Client: The target is a sensor histidine kinase from Clostridioides difficile: IIRNNCYLLKDNVTMEEVNDCVKSIESNVDRASNIITNLLNFARISDDNLEHINIKNFIENIVKLQYKMLQLKNVEIKIDSEHNLICYINGESLKHVFINLISNSIDAIHQDGKIIIYCYEKNHCLFIDFKDNGEGIKEDVLKDIFNPFYTTKPIGEGTGLGLYITYNEIKKNNGDISVESKLGVGTCFHIKIPLNKEVTI

The starting antibody Fv, numbered sequentially along each chain, is: VH: QVQLVESGGGVVQPGRSLRLSCAASGFTFSDYPMHWVRQTPDRGLEWVAIIAAAGGKGFYADSVKGRFTISRDNYKNTLYLQMNSLRAEDTAVYFCARPGDGEFPFPTFAYWGQGTLVTVSS VL: DIQMTQSPSTLSASVGDRVTITCRASQSIDNNLAWYQQKPGKAPKLLIYKASNLHTGVPSRFSGSGSGTEFTLTISGLQPDDFVTYYCLQDYDEATFGQGTKVEIK

Here is the predicted structure of the unmutated complex.
Amino acid sequence: IIRNNCYLLKDNVTMEEVNDCVKSIESNVDRASNIITNLLNFARISDDNLEHINIKNFIENIVKLQYKMLQLKNVEIKIDSEHNLICYINGESLKHVFINLISNSIDAIHQDGKIIIYCYEKNHCLFIDFKDNGEGIKEDVLKDIFNPFYTTKPIGEGTGLGLYITYNEIKKNNGDISVESKLGVGTCFHIKIPLNKEVTI
Amino acid sequence: QVQLVESGGGVVQPGRSLRLSCAASGFTFSDYPMHWVRQTPDRGLEWVAIIAAAGGKGFYADSVKGRFTISRDNYKNTLYLQMNSLRAEDTAVYFCARPGDGEFPFPTFAYWGQGTLVTVSS
Amino acid sequence: DIQMTQSPSTLSASVGDRVTITCRASQSIDNNLAWYQQKPGKAPKLLIYKASNLHTGVPSRFSGSGSGTEFTLTISGLQPDDFVTYYCLQDYDEATFGQGTKVEIK
């Protein structure tokens, strides 16, 4: 887009056309700057700081941070976790994962929807099923949703980095993430994170 | 028990509009996506549209895209299909349908209404 | 669109017979296939989902098998109420139905 607007400015153009091209260039520079900033912040996000986390309380605190947007769209979140599920994991990584997933679900729900977060421990792994009843994702697109800069949102409304960051945060913690989705039905992310043993060294 | 009752069918001329309704009861309507499916003797069963549990943008079969609009009112427990620019080929029995319970995202079309007949003829 | 082709279109049988209905997909749909029964003047009724799972309340004489592109509905010991029309459905992508198979009494 920027190169095309620069090309147009090399011709005989009106002042209105110049102003339109400048606005387009500025918007795309701002978008590129935001993408770069998000990448740089991602590269610095994982201080490998492991901590003991009560999973239910941890998610509840993150939900409080999103409360205004959830209320504006009348989105209900239900957290179904084992009582006193305490995990030794990277809290900052998990925080970014939940913020990004909640934000994506709010966008997919539009209004008056539900998010269900089911957490449990099995075989020394934390399992998280993150389900929304939003508009869903088409089957032929599912393989691309974790790619950097991939977005179905209008130009300027999304960076396409949220799910890429989520994927990398999970992988940095030796976990796995997968997705099931259907148009009009909703989306479910399946997350598996191996639990760390307490470190004496 | 799950009940779905369609209404609003009738005889209309080509190019005209018709709005179908589906009244839902016996379940929490706002928890489920909803579908419209139609049936003719010569083309059989054809999926028409889906809307998410919360509402919002509908998704449509190519044959009705741009002409039909699915919507819902979760306070009235009612599903709608607005059918514009009707054609003879839209003549069918129209059903509303709900998915089943269980592991996400299946099963599809577990509960159906009785259907309402739409006839598009000169 | 994924096309679903049923065979046969019509099947004649007697009470007590074992019959099979075949459904073929134009591409692999894994196990994303359902079978429906429809009585005249009524809405379709779900029998089988995910190729082989019996829906709640469906008699055990109904069974489904297959994966990929070829699927079979088997009815063991036909009953009088079974002489109706059967449809397959894929829900791997946008849902599409087969053209139907009518089971008639001989």

Consultant: All structures and outcomes here are computed predictions, and none has been tested by experiment.

Client: What happens with heavy-chain F104Q?

Consultant: Predicted binding is much weaker. In the starting design, this CDR-H3 phenylalanine lies against the target's strand residues K131, E180, S181 and V185 through C188. With glutamine, no reliable binding pose emerges, suggesting that a flexible polar side chain cannot replace the broad ring.

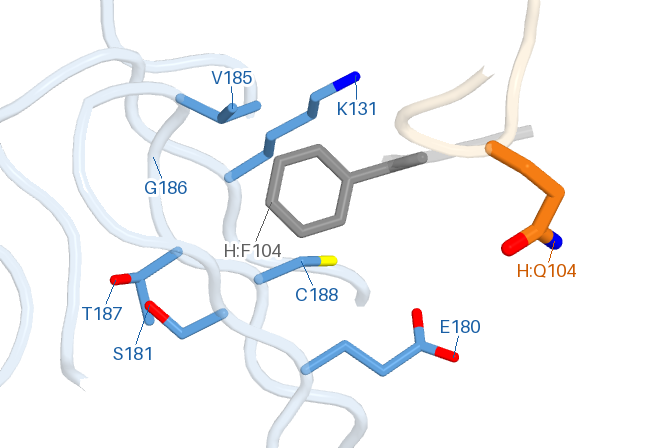
Heavy-chain F104Q near target K131, E180 and V185, with the old side chain gray, the new one orange and target residues blue. Throughout, dashed lines are the polar contacts of just the one model drawn; the text follows the consensus of the predictions, so the two can differ.

Client: How about heavy-chain P33Y with light-chain D91E?

Consultant: The pair brings a large predicted loss. P33 in CDR-H1 rests on target V185, while D91 in CDR-L3 forms a salt bridge and a backbone hydrogen bond with target K182. The candidate has no dependable pose. Tyrosine may crowd its site, or the longer glutamate may misplace the charge, but the effects cannot be separated.

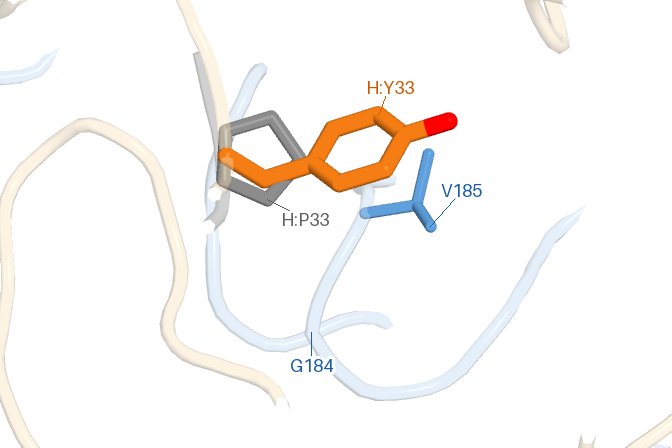
Heavy-chain P33Y beside target G184 and V185.

Client: And heavy-chain F104L?

Consultant: Predicted affinity falls sharply, again without a convincing pose. Leucine is hydrophobic, yet like glutamine it fails to stand in for the ring on the target's strands. I infer that size and flat shape matter here.

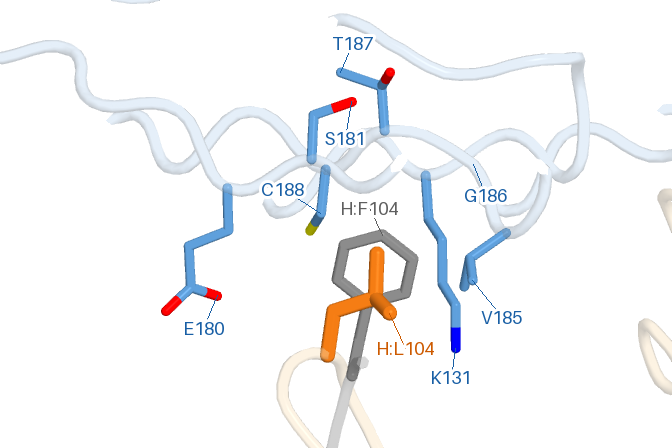
Heavy-chain F104L with target K131, E180, S181 and V185 through C188.

Client: What does heavy-chain A54N do?

Consultant: It is predicted to stabilize the complex. The CDR-H2 alanine simply sits against target D112. Asparagine keeps that contact and hydrogen-bonds to the backbone of target I109, Q111 and D112, which plausibly helps. This candidate becomes the current lead.

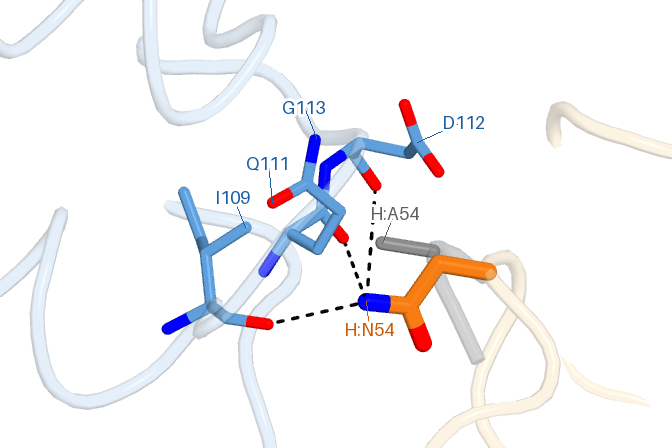
Heavy-chain A54N beside target I109, Q111 and D112.

Client: With that carried forward, what about heavy-chain I51T?

Consultant: Predicted binding is essentially unchanged. Isoleucine and threonine alike only graze target G184 from CDR-H2, so the added hydroxyl seems to have little to work with. The current lead stays.

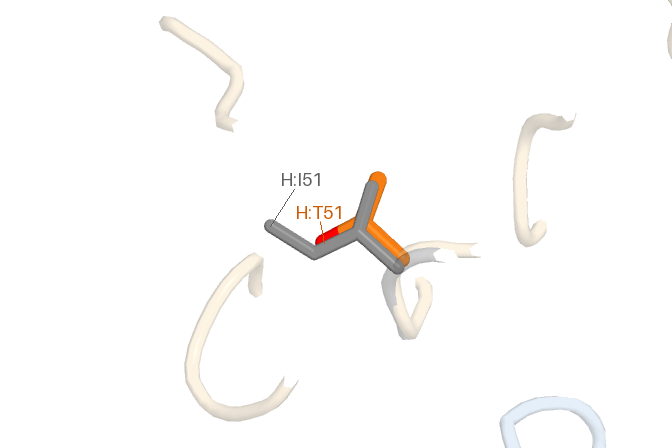
Heavy-chain I51T, with no target residue near enough to draw.

Client: And heavy-chain A53S, in the same loop?

Consultant: Predicted affinity holds about level. Alanine brushes target N133 and G184, and serine does the same without gaining a hydrogen bond. The mutation is not kept.

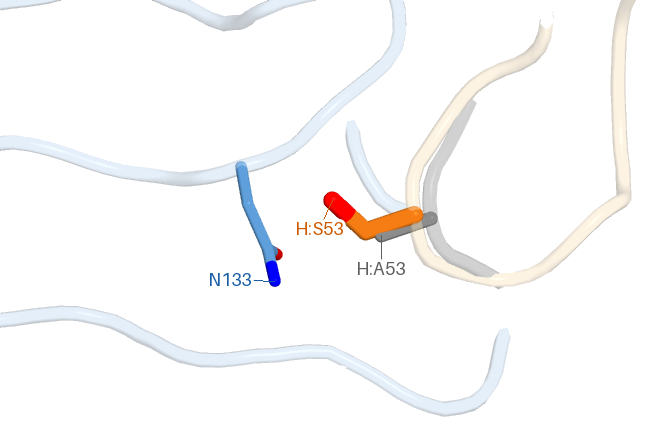
Heavy-chain A53S next to target N133.

Client: Suppose heavy-chain A53V comes with light-chain D93V?

Consultant: That gives a predicted loss. Both valines make fuller contact than the residues they replace, the heavy-chain one with target N133 and the light-chain one, in CDR-L3, with target E139. However, heavy-chain N54 loses its hydrogen bond to target Q111 and its packing on D112. Extra bulk may displace that neighbor, though neither mutation can be blamed individually.

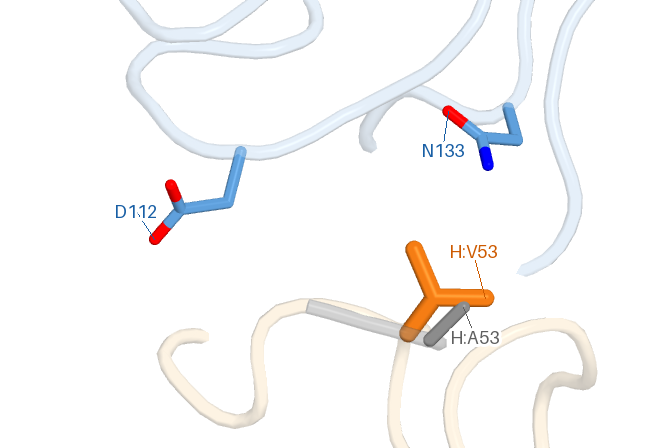
Heavy-chain A53V near target D112 and N133.

Client: What about heavy-chain A53G together with F104L?

Consultant: Predicted binding is far weaker than for the current lead. The alanine's glancing contacts and the ring's broad packing give way to an unresolved pose. F104L alone does similar damage to the starting design, so it probably suffices here, and the glycine's effect remains unknown.

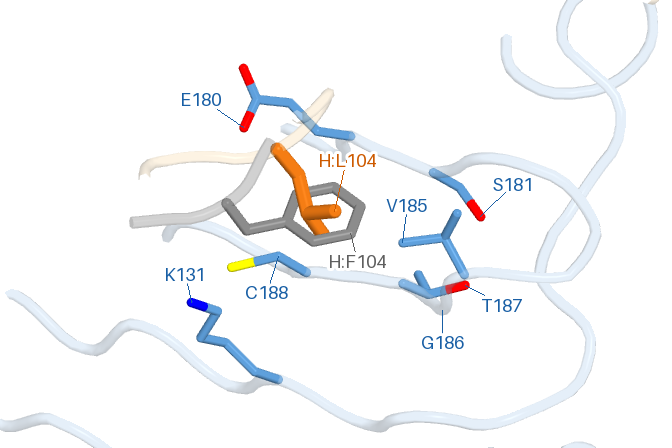
Heavy-chain F104L against target K131, E180 and V185 through C188.

Client: How does heavy-chain P105Y fare?

Consultant: It is predicted to destabilize the complex severely. The CDR-H3 proline lies on target K182, whereas tyrosine meets V185. Heavy-chain F104 now touches K182, and heavy-chain E103 comes close to target D129, pairing negative charges. The compact, rigid proline may hold the loop in a shape that avoids this repulsion.

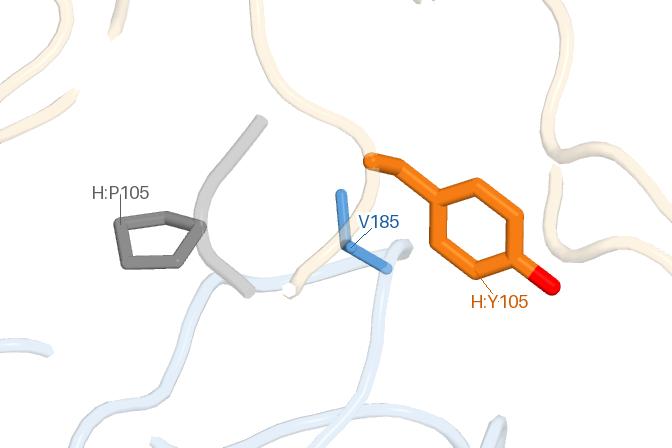
Heavy-chain P105Y near target V185, with the old binder laid onto the new pose.

Client: What comes of heavy-chain N54G?

Consultant: Predicted affinity rises, and this candidate becomes the current lead. The contacts do not explain why. Asparagine's backbone hydrogen bonds disappear, and glycine only skims target H110, Q111 and D112. Heavy-chain K57 also loses a salt bridge to target E135, and light-chain Y92 loses its hydrogen bond and packing with target E139. Glycine might let CDR-H2 bend more comfortably, but that is conjecture.

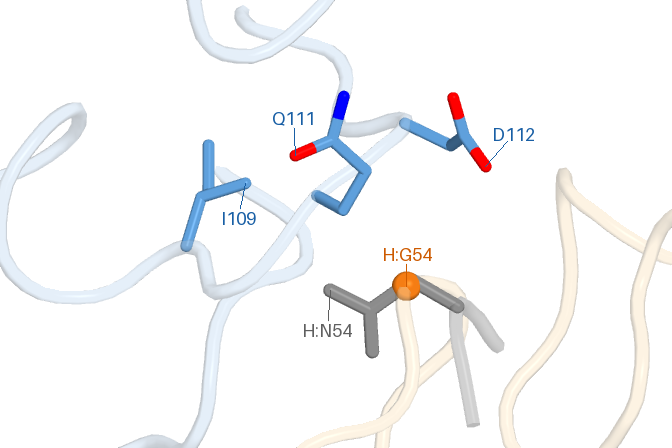
Heavy-chain N54G beside target I109, Q111 and D112.

Client: On that background, what about heavy-chain A52R plus T108S?

Consultant: Together they give a predicted gain. In CDR-H2, A52 rests only on target G184. Arginine retains that contact, reaches target I109 and G134, and hydrogen-bonds to the backbone of Q111, D112 and N133, with further hydrogen bonding to N133. Its long side chain, tipped with hydrogen-bond donors, suits exposed loop carbonyls. In CDR-H3, serine hydrogen-bonds to target K182, which threonine hardly reaches.

Elsewhere, heavy-chain F104 picks up target K131, heavy-chain P105 picks up E180, and light-chain Y92 regains its hydrogen bond to E139. The credit belongs to the pair, and both mutations enter the current lead.

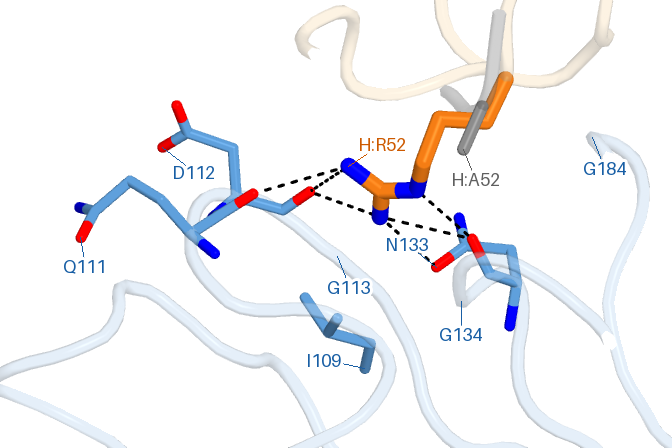
Heavy-chain A52R among target I109, Q111, D112, N133, G134 and G184.

Client: What is the result of heavy-chain I50M with F106V?

Consultant: Predicted affinity drops steeply. In CDR-H2, methionine keeps isoleucine's contact with target G184 and adds L183. In CDR-H3, phenylalanine covers target V185, but valine makes no lasting contact. Heavy-chain R52 also loses a hydrogen bond to target N133, heavy-chain F59 leaves E135, and light-chain Y92 loses its bond to E139. The disturbance looks widespread, and either mutation could cause it.

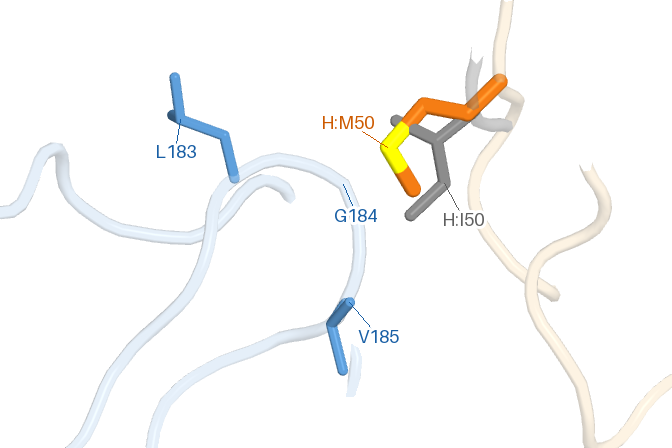
Heavy-chain I50M near target L183, G184 and V185.

Client: And light-chain N31T?

Consultant: There is no appreciable change in predicted binding. Neither residue at this CDR-L1 position engages the target consistently. Heavy-chain F104 slips off target K131, apparently at little cost, and the current lead stands.

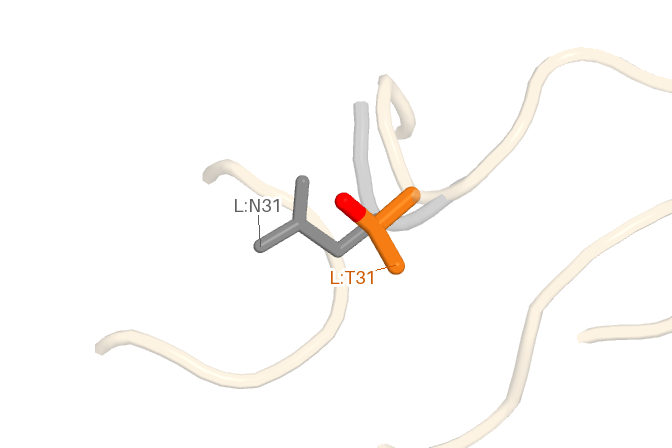
Light-chain N31T, with no target residue within drawing range.

Client: How about heavy-chain F106Y and light-chain D93Q?

Consultant: The predicted result is about even. Tyrosine trades phenylalanine's packing on target V185 for a hydrogen bond to K131. Glutamine settles against target E139, where aspartate only skirts E139 and K182. Removing a negative charge near E139 might be expected to help, but the pair shows no net benefit and is not kept.

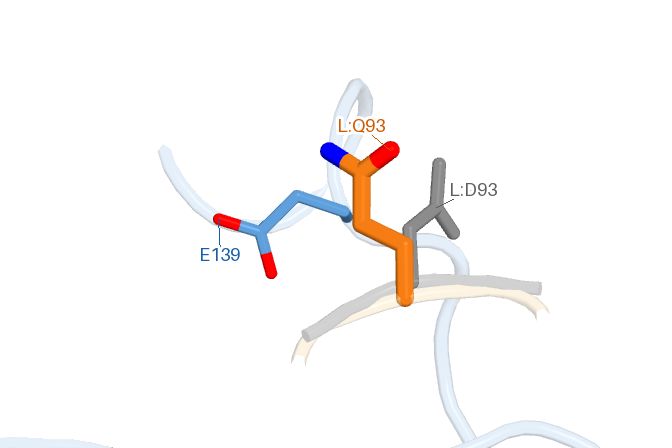
Light-chain D93Q beside target E139.

Client: What if heavy-chain I50M is paired with F59H?

Consultant: The predicted loss is large. Methionine still meets target G184, but the smaller, more polar histidine scarcely reaches it, whereas F59 in CDR-H2 spans target E135, L183 and G184. Heavy-chain R52 gains a bond to the target's I109 backbone but loses one to N133. Heavy-chain F104's contact with K131 and light-chain Y92's bond to E139 also go. Both candidates containing I50M fare badly, which makes it suspect, though it never appears alone.

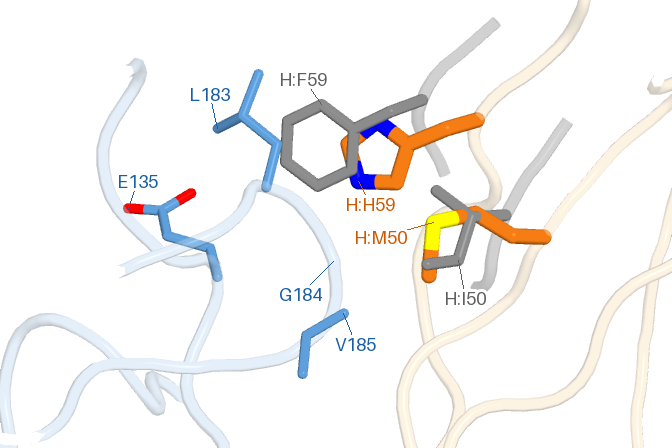
Heavy-chain I50M and F59H with target E135, L183, G184 and V185.

Client: And heavy-chain F59W?

Consultant: Predicted binding is comparable to the current lead's. Tryptophan covers target E135, L183 and G184 just as phenylalanine does, so the site seems to accept a larger ring without rewarding it. F59 stays.

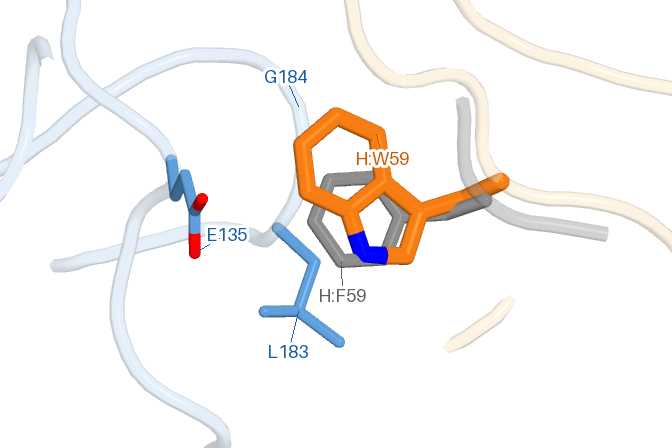
Heavy-chain F59W against target E135, L183 and G184.

Client: Which design comes out best overall?

Consultant: The one carrying heavy-chain A52R, A54G and T108S, with the light chain unchanged. Its predicted binding is much stronger than the starting design's, and its interface is modelled with confidence.

Its sequence is: VH: QVQLVESGGGVVQPGRSLRLSCAASGFTFSDYPMHWVRQTPDRGLEWVAIIRAGGGKGFYADSVKGRFTISRDNYKNTLYLQMNSLRAEDTAVYFCARPGDGEFPFPSFAYWGQGTLVTVSS VL: DIQMTQSPSTLSASVGDRVTITCRASQSIDNNLAWYQQKPGKAPKLLIYKASNLHTGVPSRFSGSGSGTEFTLTISGLQPDDFVTYYCLQDYDEATFGQGTKVEIK

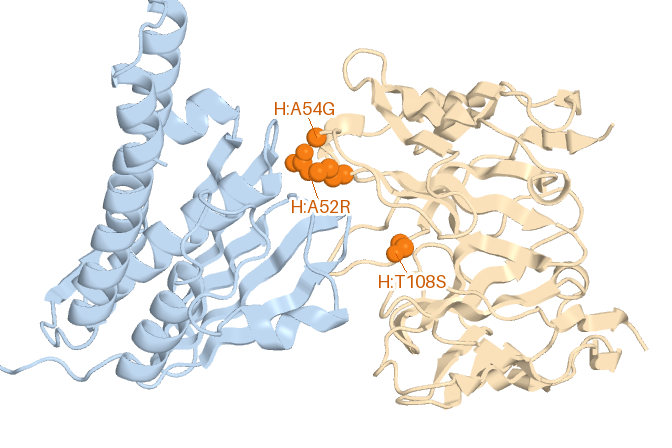
The whole final complex, with the target pale blue, the binder pale orange and side chains that differ from the start as orange spheres.

Client: So what does this target want from a binder?

Consultant: The predictions favor close packing around the target's stretch from E180 to C188. On the heavy chain, that means phenylalanine at 104, proline at 105 and a large aromatic ring at 59. The best design also keeps heavy-chain P33 and F106 on target V185, and I50 on G184.

Around that core, they favor glycine at heavy-chain 54 and the pairing of heavy-chain R52, bonding to the target's loop backbone, with S108, bonding to target K182. Light-chain D91 and heavy-chain D31 supply negative charges for target K182 and K114, while light-chain Y92 meets target E139.

They argue against glutamine or leucine at heavy-chain 104, tyrosine at 105, and the tested combinations containing heavy-chain P33Y, I50M or A53V. Modest swaps at heavy-chain 51 and 53 or light-chain 31 change little, and added contacts do not always bring stronger predicted binding.